Student: The target is an HNH endonuclease, with this sequence: MVDKRKLNEKKFKNWEEFEWGRRYWYEVEGKLGWKARYVKEVDINENTLRFYQEIYDNDGRQIEVHHKYPIDEGHIRLKDKT

The starting antibody Fv, numbered sequentially along its heavy (HC) and light (LC) chains, is: VH: QVQLVESGGGLIQPGGSLRLSCAVSGFNFENAEMTWVRQAPGKGLEWVSVIILDLFEFYADSVVGRFTISRDNSKNTLYLQMNSLRAEDTAVYYCASNDPGYFGHYFLDYWGQGTLVTVSS VL: DIQMTQSPSTLSASVGDRVTITCRASQSITSYLAWYQQKPGKAPKLLIYDASTLQSGVPSRFSGSGSGTEFTLTISSLQPDDFATYYCQQYYSSPPLTFGQGTKVDIK

Predicted structure:
Amino acid sequence: MVDKRKLNEKKFKNWEEFEWGRRYWYEVEGKLGWKARYVKEVDINENTLRFYQEIYDNDGRQIEVHHKYPIDEGHIRLKDKT
Amino acid sequence: QVQLVESGGGLIQPGGSLRLSCAVSGFNFENAEMTWVRQAPGKGLEWVSVIILDLFEFYADSVVGRFTISRDNSKNTLYLQMNSLRAEDTAVYYCASNDPGYFGHYFLDYWGQGTLVTVSS
Amino acid sequence: DIQMTQSPSTLSASVGDRVTITCRASQSITSYLAWYQQKPGKAPKLLIYDASTLQSGVPSRFSGSGSGTEFTLTISSLQPDDFATYYCQQYYSSPPLTFGQGTKVDIK
Repeated sequence: MVDKRKLNEKKFKNWEEFEWGRRYWYEVEGKLGWKARYVKEVDINENTLRFYQEIYDNDGRQIEVHHKYPIDEGHIRLKDKT
Repeated sequence: QVQLVESGGGLIQPGGSLRLSCAVSGFNFENAEMTWVRQAPGKGLEWVSVIILDLFEFYADSVVGRFTISRDNSKNTLYLQMNSLRAEDTAVYYCASNDPGYFGHYFLDYWGQGTLVTVSS
Repeated sequence: DIQMTQSPSTLSASVGDRVTITCRASQSITSYLAWYQQKPGKAPKLLIYDASTLQSGVPSRFSGSGSGTEFTLTISSLQPDDFATYYCQQYYSSPPLTFGQGTKVDIK
């Protein structure tokens, strides 16, 4: 078996460790100054728990999240604060 | 100026294997979400697989465990490895893509012209 | 999975007719809907995204409307180039991408 941890580190380039496992992320700058963050969370055995996309506007505020694995819940717009 | 060109289709017997390629030019392939869509003769469009950047792959239930999507960013090429082929896999296979830089949008701006896979005894 | 159902499956129309095609989603997809045109032997071509936004280079006789579960593609005055099969596609919950079964527009 190929080392799943080294593969995730190469592909995502960013990670943080927790007691339950790791969170990997990769950021892509889009048009109009937007940013997407692709996040993969794994358990201590490197099994995939979640994969989701976060979208940030050009002020750095998170404006959307789209959970894709294990269950795609559709696009979720985050509530504006007044 | 965007061009997607599929190749590798042909006639194969049931249980056989085939590898499709899609050569891409005219946009930033590395940041693209690349998709395979197939169309059986006289039928509608069926999503097959997507690779999200080089981070995560999803498959239709009808192909999971048999097909593998992959990419080579140094060659600007998308692949579909098809194993354990069945008659029901007979279709024109299209590669398709969204426009890189628009996130969360899985509508398909760009399409190749397709490559025919025929699975028949 | 979200299922997409188009109606009608086939229609016959004459040049100059107003043509309306309906797409219904099995659950709300808000406005995450695209329309494609496909001619025999050719790849699909994107016409409309976000339910109502025309793709660049698409003639203004095409329009889209709807939100939630019911969507409409309209061709205000059918031209010879418009005889084709049309597909809707949701991208609210994707992957998987799901397409309608298609609507064939034939010459009367």

Tutor: All the structures and binding outcomes here are computed predictions, not measurements.

Student: Does the antibody bind the target better with LC Y92L?

Tutor: No, predicted binding is about the same. In CDR-L3, leucine gives up the tyrosine's packing against target H75 but keeps the backbone-to-backbone hydrogen bond to it, which needs no particular side chain. The starting design remains the current lead.

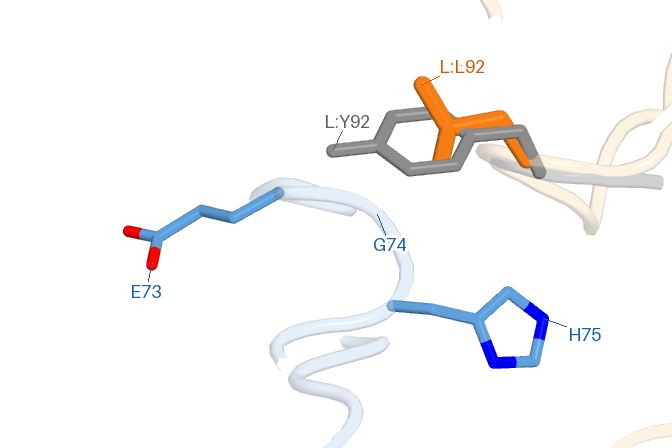
LC Y92L beside target E73, G74 and H75, with the old side chain gray, the new one orange and target residues blue. Only one of the repeated predictions is pictured each time, with dashes for its possible hydrogen bonds; the description keeps to bonds found in a majority of the models.

Student: Is it a worse binder after HC P100Y/F103L with LC S93Y/S94D?

Tutor: No, it is expected to bind about as well. In CDR-H3, HC Y100 reaches target V28 and G30, while HC L103 loses V28, E29 and I55 and picks up W34. LC Y93 trades hydrogen bonds to target D72 for packing along D72 to G74. Gains and losses may cancel, and the edits are dropped.

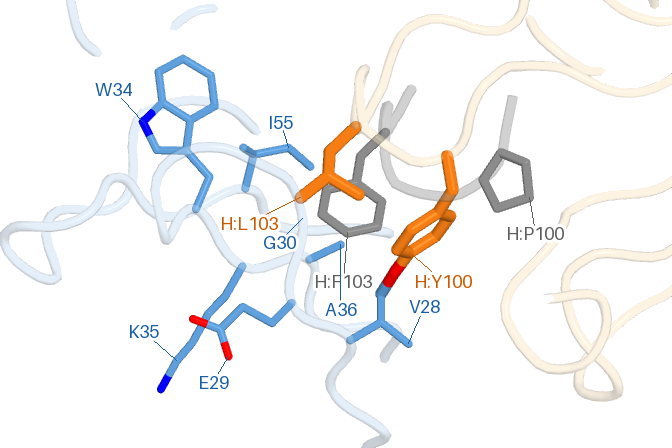
HC P100Y/F103L near target V28 to G30, W34 to A36 and I55.

Student: Is HC F56W likely to strengthen binding?

Tutor: No, it is predicted to weaken it. Either ring at this CDR-H2 position touches target K40, T48, F51 and Y69, but with tryptophan, nearby HC F58 loses target F51 and Y69. The bulkier ring may crowd its neighbour, and phenylalanine stays.

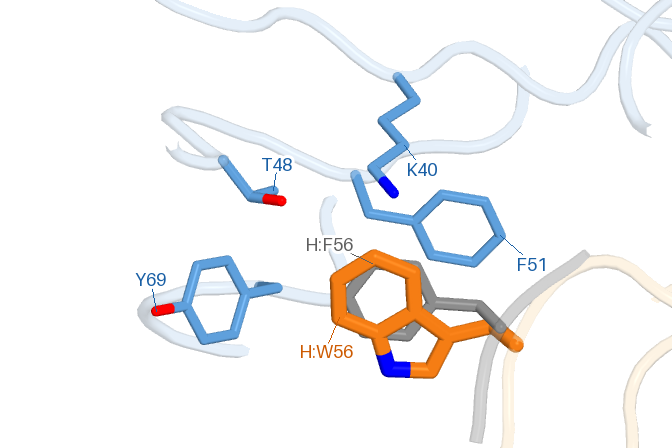
HC F56W among target K40, T48, F51 and Y69.

Student: Tell me whether LC P95K affects binding.

Tutor: It doesn't appear to in the prediction. The CDR-L3 proline only grazes the target, whereas lysine rests against target D72 and hydrogen-bonds to the P70 backbone. LC S93 loses its bond to the target D72 backbone, perhaps offsetting that. The current lead stands.

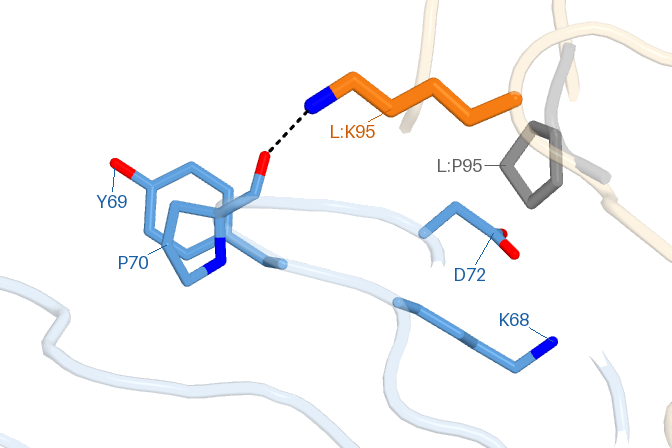
LC P95K near target K68, Y69, P70 and D72.

Student: Does the antibody bind better with LC Y32R?

Tutor: Yes, predicted binding improves, making this the current lead. The CDR-L1 tyrosine lies against target H75 and hydrogen-bonds to R77. Arginine instead forms a salt bridge with target E64. That charge pairing plausibly outweighs the losses, which include the bond from HC E33 to target Y38.

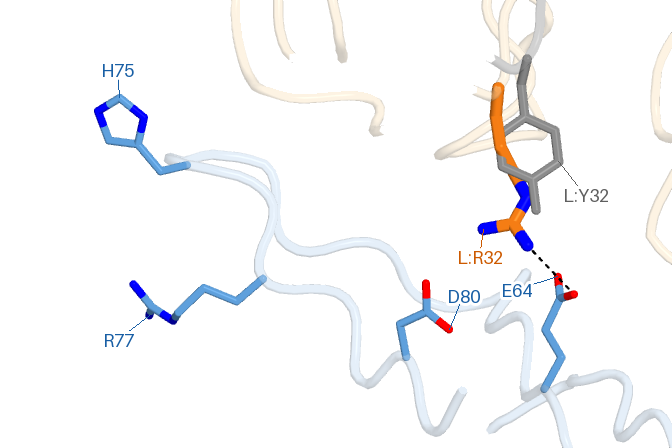
LC Y32R with target E64, H75, R77 and D80.

Student: Is it worse than the current lead after HC G101E with LC R32Y/S93K/P95T?

Tutor: No, it is predicted to bind better and becomes the current lead. HC E101 keeps glycine's backbone bond to target K31 and adds a salt bridge to it, while HC D99 loses its own. The restored LC Y32 hydrogen-bonds to target E64 and R77. LC K93 leans on target D72, and LC T95 bonds to it through backbone and side chain, where proline has no hydrogen to donate. The pose also shifts, and no single edit can take the credit.

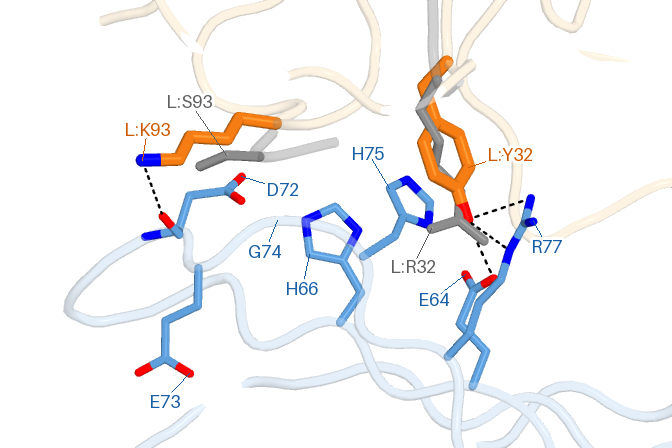
LC R32Y/S93K with target E64, H66, D72 to H75 and R77.

Student: Is HC F58Y/F103Y/Y106K with LC T95I likely to strengthen binding?

Tutor: No, computed binding weakens, so the variant is set aside. HC Y58 mostly withdraws from target F51, K68 and Y69, and HC Y103 keeps only V28, A36 and I55. HC K106 loses the hydrogen bond to target K68, whose like charge may repel it. LC I95 lacks the hydroxyl that bonds to target D72. Any of these could contribute.

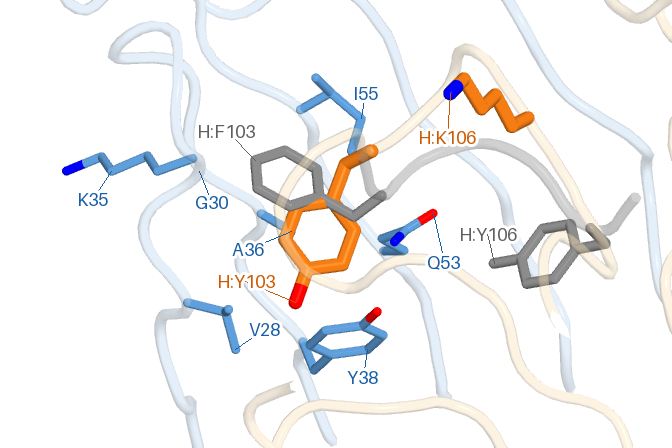
HC F103Y/Y106K near target V28, A36, Y38, Q53 and I55.

Student: Tell me whether HC F56L affects binding.

Tutor: It seems to: modelled binding weakens. Leucine keeps target F51 but no longer reaches T48 or Y69, and HC L55 and F58 lose some packing too. With tryptophan also worse, this patch appears to suit phenylalanine's size and shape, and it stays.

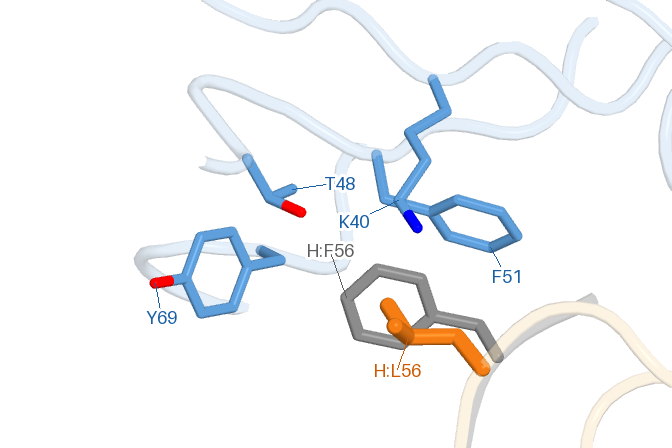
HC F56L among target K40, T48, F51 and Y69.

Student: Does the antibody bind better with LC S94T?

Tutor: No, the prediction is about the same, so serine remains. Threonine keeps the hydrogen bonds to target D72 and exchanges the bond to K68 for contact with H66. The salt bridge from HC E101 to target K31 also disappears, at no evident cost.

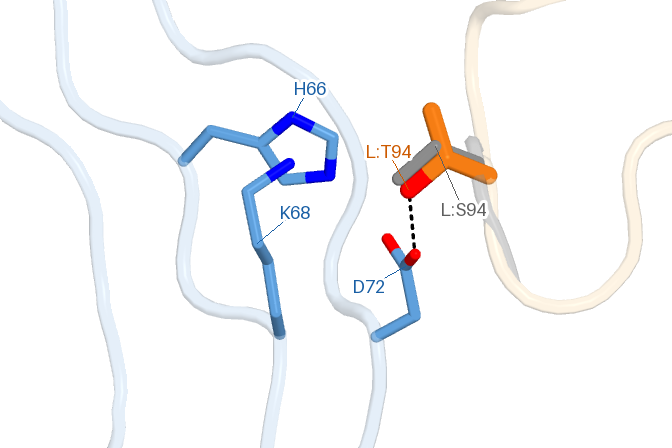
LC S94T beside target H66, K68 and D72.

Student: Is it a worse binder after LC Y92M?

Tutor: No, expected binding is similar, and the current lead holds. Methionine preserves the packing against target G74 and H75 and the backbone bond to H75. Together with the leucine variant, this suggests the aromatic ring is dispensable.

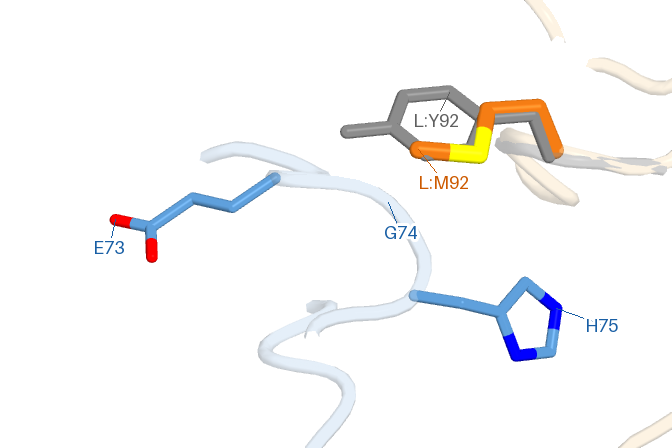
LC Y92M beside target E73, G74 and H75.

Student: Is HC I52V likely to strengthen binding?

Tutor: No, it is predicted to be neutral and isn't kept. The shorter CDR-H2 side chain loses target K68 but still meets the rings of Y38 and F51, probably the more important hydrophobic contacts.

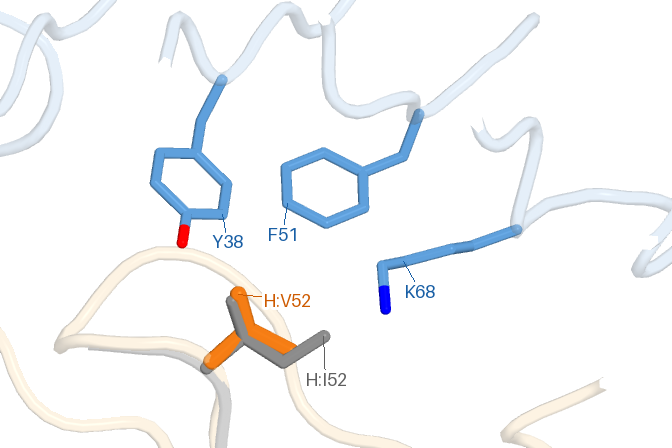
HC I52V with target Y38, F51 and K68.

Student: Tell me whether HC Y106D affects binding.

Tutor: It seems to: predicted binding improves, and this becomes the current lead. The CDR-H3 tyrosine hydrogen-bonds to target K68, whereas aspartate bonds to target H75. A small acid may suit these histidine and lysine surroundings, though exchanging hydrogen bonds doesn't fully explain the gain.

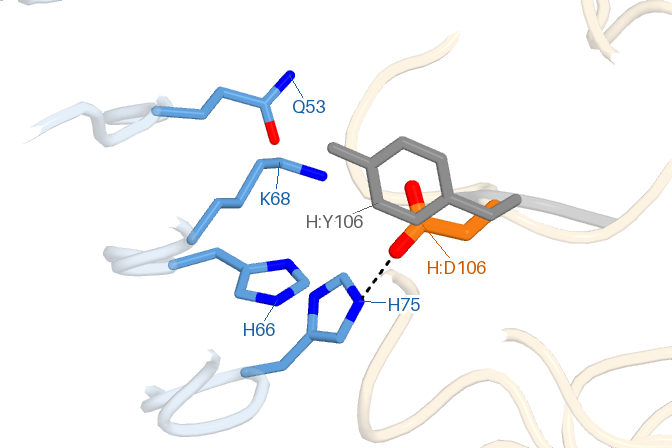
HC Y106D near target Q53, H66, K68 and H75.

Student: Does the antibody bind better with HC N31F/I52H/F103K and LC T95K?

Tutor: No, it is predicted to bind far worse, and none of these edits carries forward. HC K103 retains only target V28 and A36 from phenylalanine's broad footprint, placing a charge on a largely nonpolar patch. HC H52 loses target Y38, and LC K95 loses the side-chain bond to target D72 while gaining bonds to nearby backbone. HC F31, in CDR-H1, still touches target V28. Disrupted hydrophobic packing is a plausible cause, but the edits aren't separated.

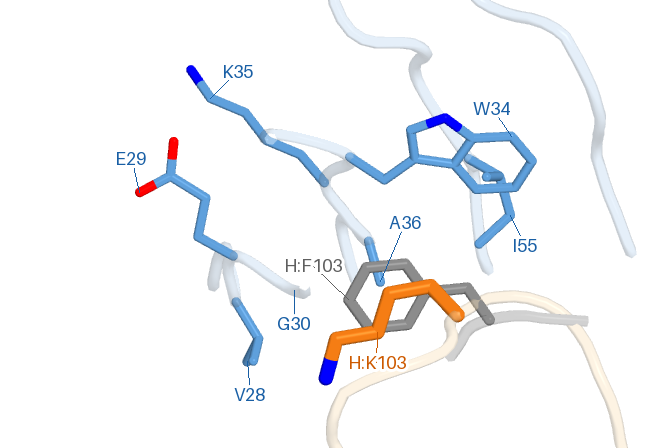
HC F103K near target V28 to G30, W34 to A36 and I55.

Student: Is it worse than the current lead after HC F103V?

Tutor: No, modelled binding is about the same, so phenylalanine stays. Valine lets go of target V28 to G30 but holds W34, K35, A36 and I55. A smaller hydrophobic side chain seems sufficient here.

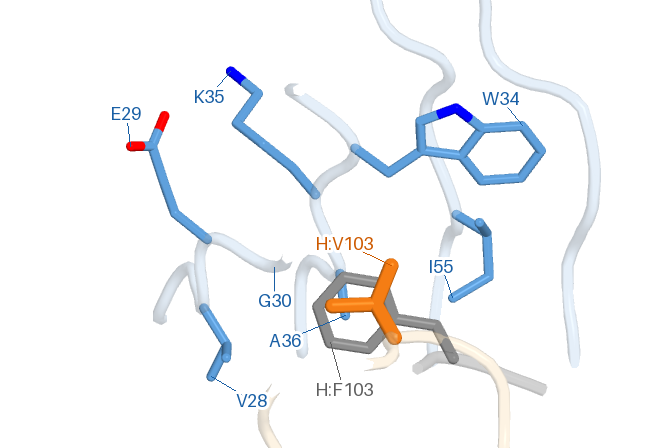
HC F103V near target V28 to G30, W34 to A36 and I55.

Student: Is HC E101Q likely to strengthen binding?

Tutor: No, the prediction is neutral, and glutamate remains. Glutamine keeps the backbone bond to target K31 and also lies against that residue, so the negative charge appears unnecessary.

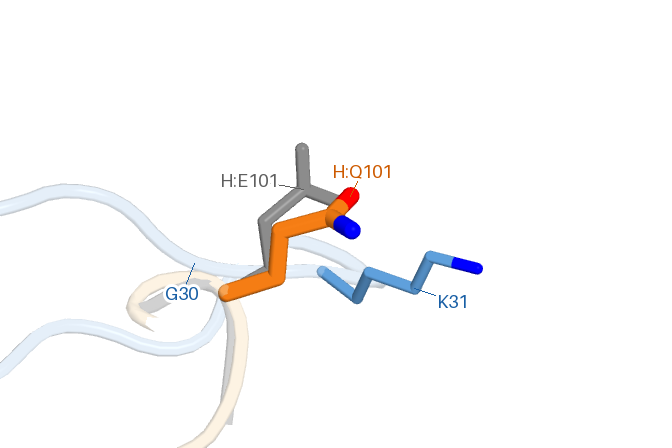
HC E101Q beside target G30 and K31.

Student: Which design is best overall?

Tutor: The one carrying HC G101E/Y106D and LC S93K/P95T. It is predicted to bind far better than the start, with a confidently modelled interface. Its sequence is: VH: QVQLVESGGGLIQPGGSLRLSCAVSGFNFENAEMTWVRQAPGKGLEWVSVIILDLFEFYADSVVGRFTISRDNSKNTLYLQMNSLRAEDTAVYYCASNDPEYFGHDFLDYWGQGTLVTVSS VL: DIQMTQSPSTLSASVGDRVTITCRASQSITSYLAWYQQKPGKAPKLLIYDASTLQSGVPSRFSGSGSGTEFTLTISSLQPDDFATYYCQQYYKSTPLTFGQGTKVDIK

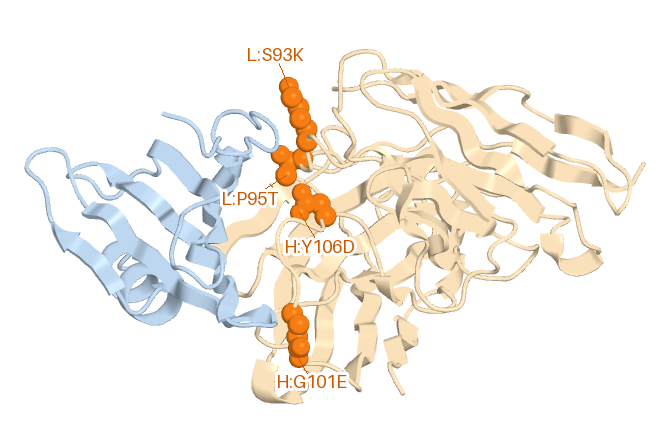
The whole final complex, with the target pale blue, the binder pale orange and side chains that differ from the start as orange spheres.

Student: What does this target want from a binder?

Tutor: The predictions favor a hydrophobic CDR-H2, with HC I52, L53, L55, F56 and F58 covering target Y26, Y38, F51 and Y69. HC 56 does best as phenylalanine, while HC 52 tolerates valine. In CDR-H3, they favor a backbone bond from HC 101 to target K31, a nonpolar side chain at HC 103 and aspartate at HC 106.

On the light chain, they favor a residue at LC 32 that can bond to target E64, a backbone bond from LC 92 to target H75, and small hydroxyl side chains at LC 94 and 95 near target D72, although LC T95 and K93 improve the prediction only as part of a group. They argue against resizing HC F56 and, less certainly because the edits come in combination, against lysine at HC 103 or 106 and added polarity at HC 52 or 58.